Designing a minibinder against dihydroneopterin aldolase

The target is dihydroneopterin aldolase, with the sequence: MRYSITKEWKNPGAPLADTVLIEGLVVETVVGVYDWEREVTQSLVIDLEMAWDNRVPGKTDEVADALDYAAVSTRVESCLQTLRPKLLEYGAEVLAKTLQDEFGISWLRLAIRKPGAVPAAKAVGVQIERGEKTETGAR

The starting design is a 92-residue minibinder: DEDERYVRMLERDYRKRLKVLKRLQKKYMKGEIDDDYVEDYEKFLKDPKYRRKLLRKFRKNTREHIPQAKKMLKELAKERRRLRRERRRRGR

Here is the predicted structure of the unmutated complex.
Amino acid sequence: MRYSITKEWKNPGAPLADTVLIEGLVVETVVGVYDWEREVTQSLVIDLEMAWDNRVPGKTDEVADALDYAAVSTRVESCLQTLRPKLLEYGAEVLAKTLQDEFGISWLRLAIRKPGAVPAAKAVGVQIERGEKTETGAR
Amino acid sequence: DEDERYVRMLERDYRKRLKVLKRLQKKYMKGEIDDDYVEDYEKFLKDPKYRRKLLRKFRKNTREHIPQAKKMLKELAKERRRLRRERRRRGR
């Protein structure tokens, strides 16, 4: 059962750790359960870390080889604006599945923050991690 | 500056919130609740006990949230002025 540090260190086939980042993406959408919350948009702040093999676009300089973070950002906005979630947890879950299915993202870490929801706090939010990192996220 | 952008974002959100809360408060004080907010609107129209219970709930909600929004807007204005002074000191 027990491991060898040398064996782990010499394993060049370890999963690729490359990611694409979107940090501080602001999405205005309806969120929450109060009557007034259902009538106004509120700002949500999104941080995303998404597994992607950046070596391919790093060699080719071809846009088609990269994870299109502009398209991802647009989809994050449309997903949350259509969903109009009551709970941040639900918004995060639906968003994660949507992005993984539509962009072929094997693993992601997603944080959704609601600034000013608790006056004494800068923000409250949820963070989730879904999927499994793989050597290739694109193809 | 990121801090100033954050404060302006919150100011915008709270101004919108306060505007809606004041409008809803006026409606609730008149005894009006939009169909969209009532699970059983026919019962609201015809059952005085149900109607009074809902109006009390919605009136309480606006009464509690309006002062919070006003207070937050005051605190954000103070923070905006503090950040502006700090930037002037740095930028000369």
């Amino acid at each position: 059962m027990r491991y060898s540090i040398t064996k782990e260190w010499k394993n060049p086939g370890a999963p690729l750790a490359d990611t694409v980042l979107i940090e501080g993406l602001v999405v205005e959408t309806v969120v929450g359960v109060y009557d007034w919350e259902r009538e106004v948009t509120q700002s949500l702040v999104i941080d995303l870390e998404m597994a992607w093999d950046n070596r391919v676009p790093g060699k080719t300089d071809e846009v088609a080889d990269a994870l299109d973070y502009a398209a991802v950002s647009t989809r994050v906005e449309s997903c949350l604006q259509t969903l109009r979630p009551k709970l941040l947890e639900y918004g995060a879950e639906v968003l994660a599945k949507t992005l993984q299915d539509e962009f072929g993202i094997s693993w992601l870490r997603l944080a959704i923050r609601k600034p000013g929801a608790v006056p004494a706090a800068k923000a409250v939010g949820v963070q989730i991690e879904r999927g499994e990192k793989t050597e290739t996220g694109a193809r | 500056d990121e801090d100033e952008r954050y404060v302006r974002m919150l100011e915008r959100d709270y101004r919108k919130r306060l505007k809606v809360l004041k409008r809803l408060q006026k409606k609730y004080m008149k005894g009006e609740i939009d169909d969209d907010y009532v699970e059983d609107y026919e019962k609201f129209l015809k059952d005085p006990k149900y109607r009074r219970k809902l109006l009390r709930k919605f009136r309480k909600n606006t009464r509690e949230h309006i002062p919070q929004a006003k207070k937050m807007l005051k605190e954000l204005a103070k923070e905006r002025r503090r950040l502006r002074r700090e930037r002037r000191r740095r930028g000369r």

At one end of the site, the target presents aromatic Tyr34 and Trp36 beside acidic Asp35 and Glu39. The surface continues through Val40 to Ser43, past Val26 and Glu28, to Pro115, Gly116 and Pro119. The binder meets it mainly with helices 1 and 3, and every substitution below is in the binder. All structures and effects on binding come from computation, not experiment.

1. What happens when helix 1 takes Arg12Tyr and Val20Leu together? The pair is predicted to impair binding severely. Binder Arg12 forms a salt bridge with target Glu28, while binder Val20 sits against target Trp36, Glu39 and Val40. Tyrosine removes the charge and leucine may crowd a snug space, but the variant cannot be placed reliably on the target, and neither substitution can be blamed alone.

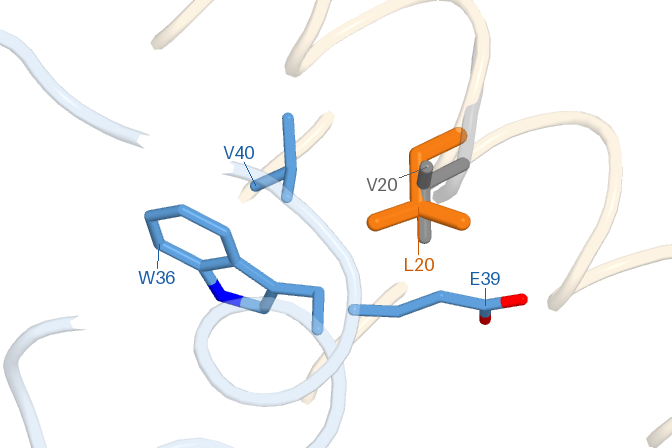
Val20Leu beside target Trp36, Glu39 and Val40, with the old side chain gray, the new one orange and target residues blue. The close-ups each come from a single predicted structure, whose polar contacts are dashed; the text follows the consensus of the predictions, so the two can differ.

2. How does Lys16Leu, in the middle of helix 1, fare? Predicted binding is about the same. The lysine's salt bridge to target Glu28 and hydrogen bonds to Thr41 give way to leucine packing on target Val40, and binder Arg12 now rests against Glu28. Nonpolar contact may offset the polar losses. The starting design stays.

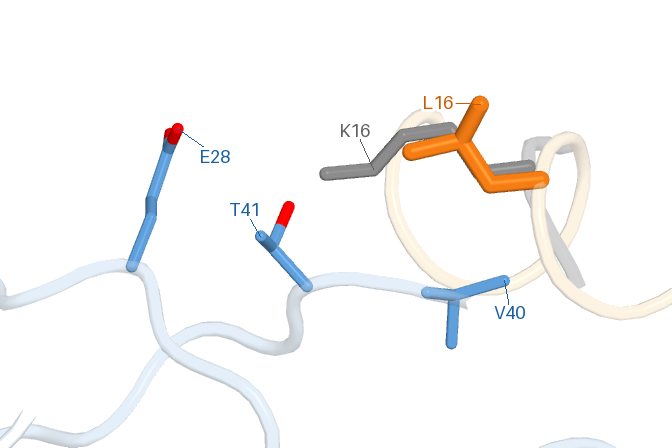
Lys16Leu with target Glu28, Val40 and Thr41.

3. What about Lys16Trp, combined with Asn61Lys in helix 3? This design is expected to be a far weaker binder. Lysine's links to target Glu28 and Thr41 are at stake again, along with asparagine's packing on target Tyr34 and hydrogen bond to Asp35. The bulky tryptophan may not fit, but no dependable bound structure emerges to show which substitution does the harm.

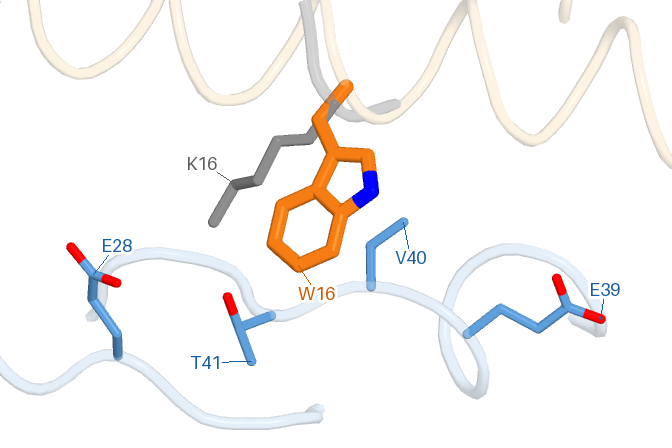
Lys16Trp with target Glu28, Glu39, Val40 and Thr41.

4. Suppose helix 1 receives Met9Tyr and Leu24Arg: what follows? These are predicted to impair binding greatly. Binder Met9 lies against target Val26, Ser43 and Pro115, and binder Leu24 against target Asp35 and Trp36. A rigid ring or a charged group could disrupt that packing, although the new contacts are too uncertain to say.

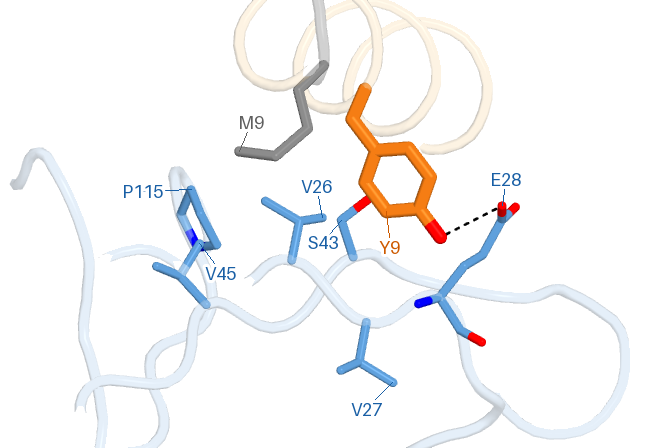
Met9Tyr with target Val26, Val27, Glu28, Ser43, Val45 and Pro115.

5. What do Arg12Lys and Asp13Tyr, neighbours in helix 1, do together? They leave predicted binding roughly unchanged. Unlike arginine, the lysine keeps no steady hold on target Glu28. The tyrosine trades aspartate's hydrogen bonds with target Ser43 for packing on Val40 and Gln42. Binder Lys16 also loses its salt bridge, so either these polar contacts matter little or new packing compensates. Neither substitution is kept.

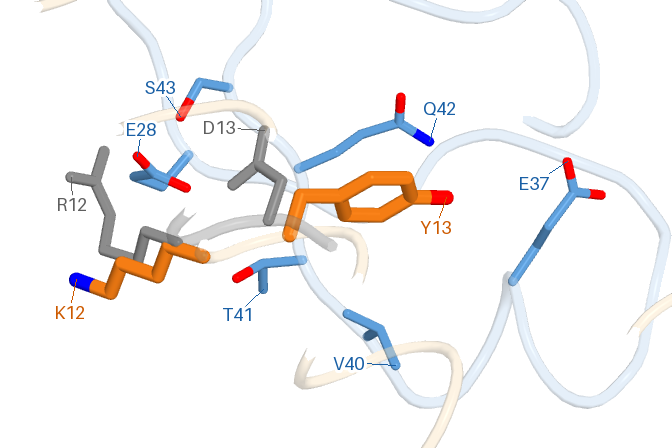
Arg12Lys and Asp13Tyr with target Glu28, Glu37, Val40, Thr41, Gln42 and Ser43.

6. Does Tyr28Arg, late in helix 1, make a difference? Hardly any is predicted, and the starting design stands. A hydrogen bond to target Asp35 becomes a salt bridge, and binder Arg17 gains a hydrogen bond to target Gln42. Binder Asn61, however, loses its own bond to target Asp35, so the changes may cancel.

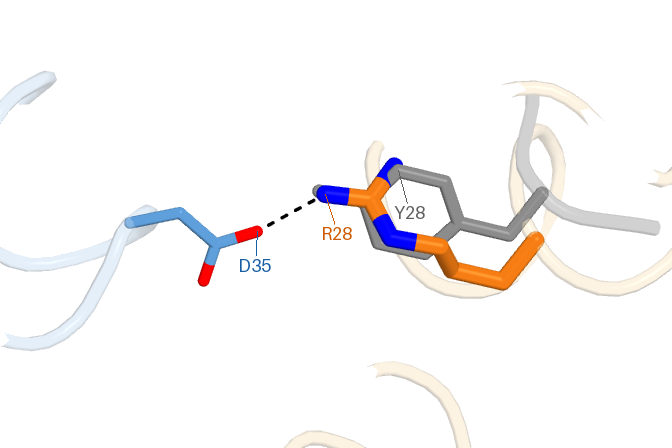
Tyr28Arg with target Asp35.

7. What if helix 1 gets a small side chain through Lys16Ser? Binding is expected to stay level, so lysine remains. Serine only grazes target Val40 and gives up the bonds to Glu28 and Thr41, while binder Leu10 gains contact with target Gly116. Together with round 2, this suggests that the lysine's polar contacts are dispensable.

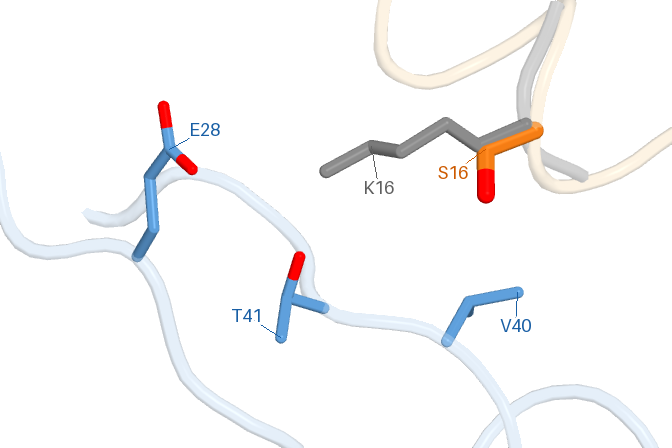
Lys16Ser with target Glu28, Val40 and Thr41.

8. What comes of Phe58Lys in helix 3? It is predicted to improve binding, giving a new best design so far. Phenylalanine merely leans on target Asp35, whereas lysine keeps that packing and adds a salt bridge, a natural match for a carboxylate. Binder Asn61 shifts its hydrogen bond from target Asp35 to Trp36, and binder Arg17 bonds to target Gln42. Since round 6 also pairs a charge with target Asp35, where the charge comes from seems to matter.

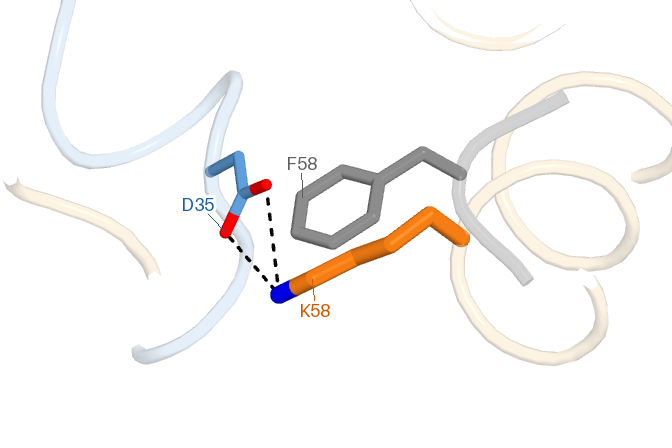
Phe58Lys with target Asp35.

9. With Lys58 in the binder, what does Lys30Ala in helix 1 do? Predicted binding barely moves. Neither lysine nor alanine makes lasting contact with the target here, which probably explains the indifference. The substitution is dropped.

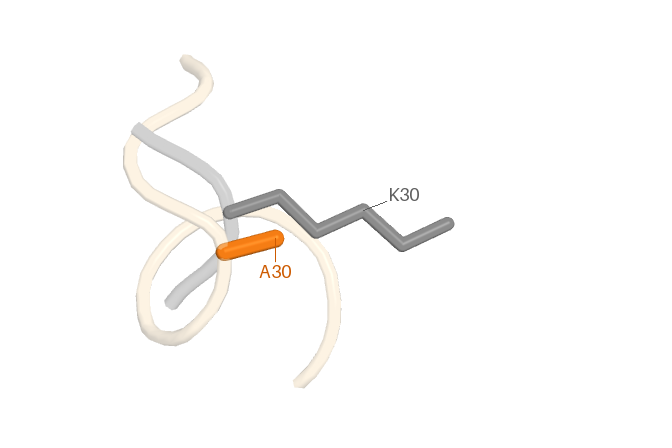
Lys30Ala, with no target residue near enough to draw.

10. How does Asn61Met in helix 3 turn out? The result is expected to be a stronger binder and becomes the best design so far. Asparagine touches target Tyr34 and hydrogen-bonds to Trp36; methionine packs against both, and its flexible, nonpolar chain plausibly suits these aromatic residues better. Binder His65 switches from packing on target Trp36 to hydrogen-bonding with it. The gain comes despite binder Asp13 now lying near the like charge of target Glu28.

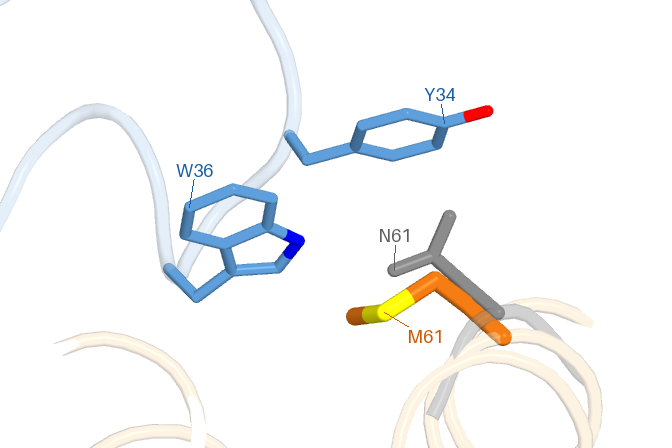
Asn61Met with target Tyr34 and Trp36.

11. What should we expect from Asp13Glu and Arg17Lys in helix 1? Together they are predicted to impair binding sharply, though both preserve charge. Glutamate retains the hydrogen bonds to target Ser43 and adds packing on Gln42 and Ser43, while lysine, like arginine, lies on target Trp36. Binder Met9 loses target Val26, and binder Lys16 loses target Glu28 and Val40. Similar losses are tolerated in round 5, so the contacts do not explain so large a drop.

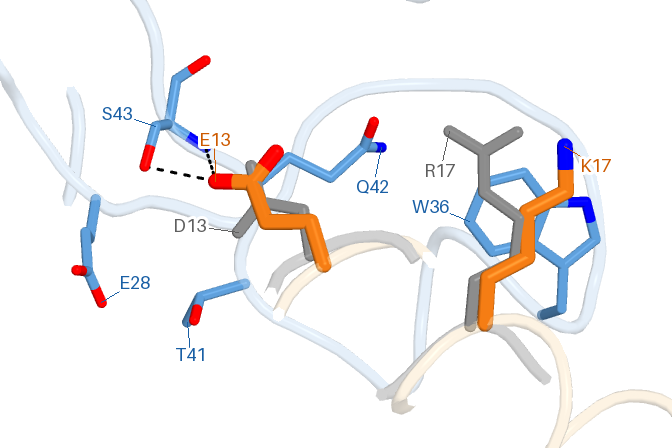
Asp13Glu and Arg17Lys with target Glu28, Trp36, Thr41, Gln42 and Ser43.

12. And Arg23Lys, further along helix 1? The variant is expected to bind about as well as the best design so far. Both side chains form a salt bridge with target Glu39, suggesting that either positive group serves. Arginine stays.

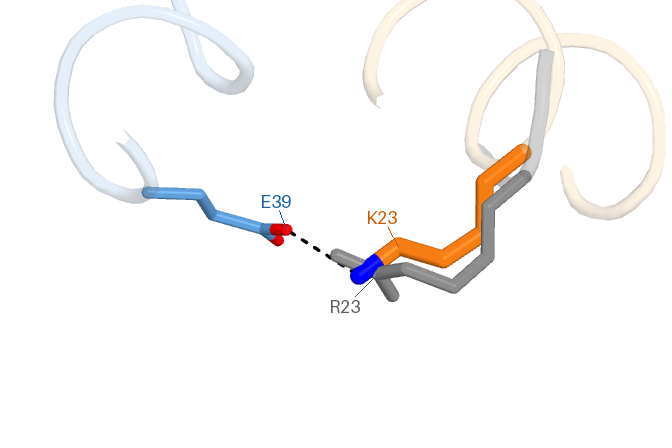
Arg23Lys with target Glu39.

13. Where do Tyr14Val in helix 1 and Lys70Glu in helix 3 lead? They are predicted to improve binding, and both are carried forward. Valine abandons tyrosine's hydrogen bond to the backbone of target Gly116 and has no steady partner, nor does either residue at binder position 70. Binder Arg17 takes over the bond to Gly116, and binder Met72 packs there too. Binder Asp13 escapes the like charge of target Glu28, though binder Lys16 loses its salt bridge and Met9 its contact with target Pro115. This rearrangement may underlie the gain, but neither substitution can take sole credit.

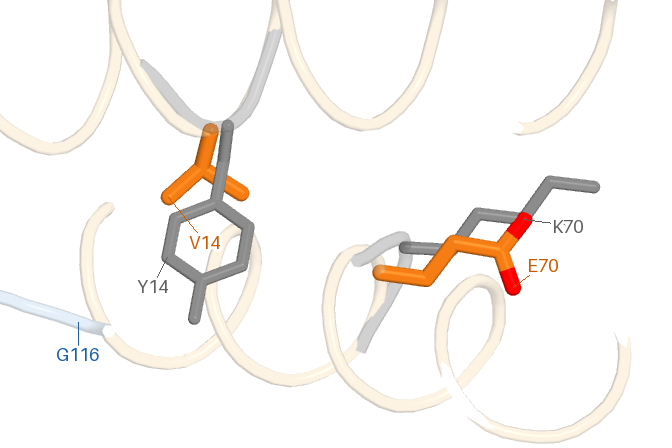
Tyr14Val and Lys70Glu with target Gly116.

14. What does Tyr37Arg do in the binder's loop? It has little predicted effect and is not kept. Tyrosine packs on target Asp35 and Glu39 and hydrogen-bonds to the latter; arginine lies against target Asp35 and Arg38. No salt bridge forms, which may be why the added charge earns nothing.

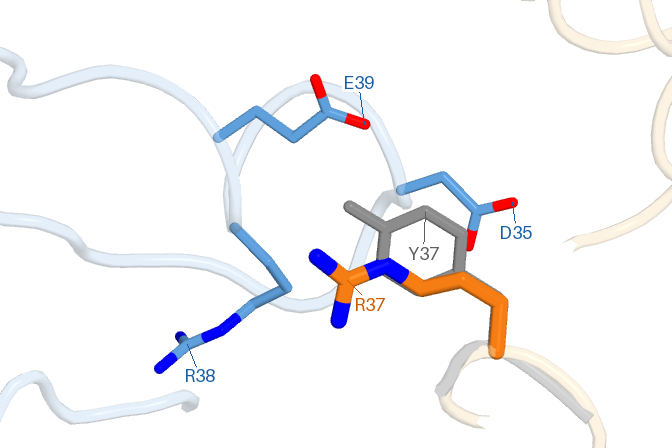
Tyr37Arg with target Asp35, Arg38 and Glu39.

15. How does Lys30Ala behave in the current design? Once more, predicted binding holds steady. This helix 1 position still has no persistent contact with the target in either form, and lysine is retained.

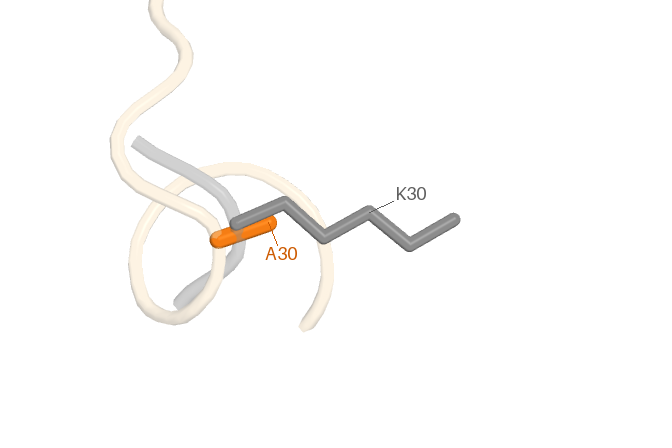
Lys30Ala, with no target residue close enough to show.

16. What is the effect of Asp35Pro in the binder's loop? Binding is expected to be much the same, so aspartate stays. Neither residue engages the target steadily. Neighbouring binder Asp34 no longer sits close to target Glu39, but easing that possible repulsion brings no evident benefit.

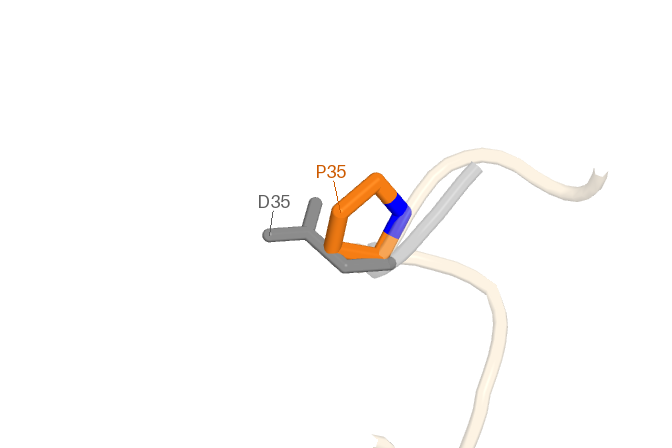
Binder Asp35Pro, with no target residue near enough to draw.

The best design overall comes from round 13 and carries Tyr14Val, Phe58Lys, Asn61Met and Lys70Glu. It is expected to be a far stronger binder than the starting design, and its interface is modelled with confidence.

Its sequence is: DEDERYVRMLERDVRKRLKVLKRLQKKYMKGEIDDDYVEDYEKFLKDPKYRRKLLRKKRKMTREHIPQAEKMLKELAKERRRLRRERRRRGR

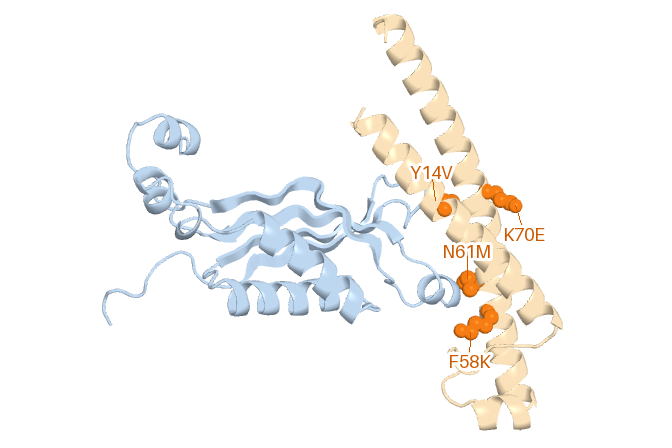
The final complex, with the target pale blue, the binder pale orange and side chains that differ from the start as orange spheres.

What, then, does this target want? The predictions favor nonpolar packing around its Tyr34 and Trp36, bordered by positive charges facing its acids. The clearest evidence is binder Met61 against both aromatics and binder Lys58 against target Asp35, each an improvement on its own. Binder Arg17, Val20, Leu21 and Leu24 also cover target Trp36, and either arginine or lysine at binder position 23 pairs with target Glu39. Further along, binder Tyr6, Met9, Leu10 and Met72 supply hydrophobic contact with target Val26, Pro115, Gly116 and Pro119. Binder Val14 and Glu70 are supported only as a pair.

The predictions are lenient at binder position 16, which accepts lysine, leucine or serine, and salt bridges to target Glu28 appear optional. They disfavor Arg12Tyr with Val20Leu, Lys16Trp with Asn61Lys, and Met9Tyr with Leu24Arg, which suggests caution about adding bulk or charge at packed positions. They also disfavor Asp13Glu with Arg17Lys, so preserving charge alone does not make a change safe along the contact face of helix 1.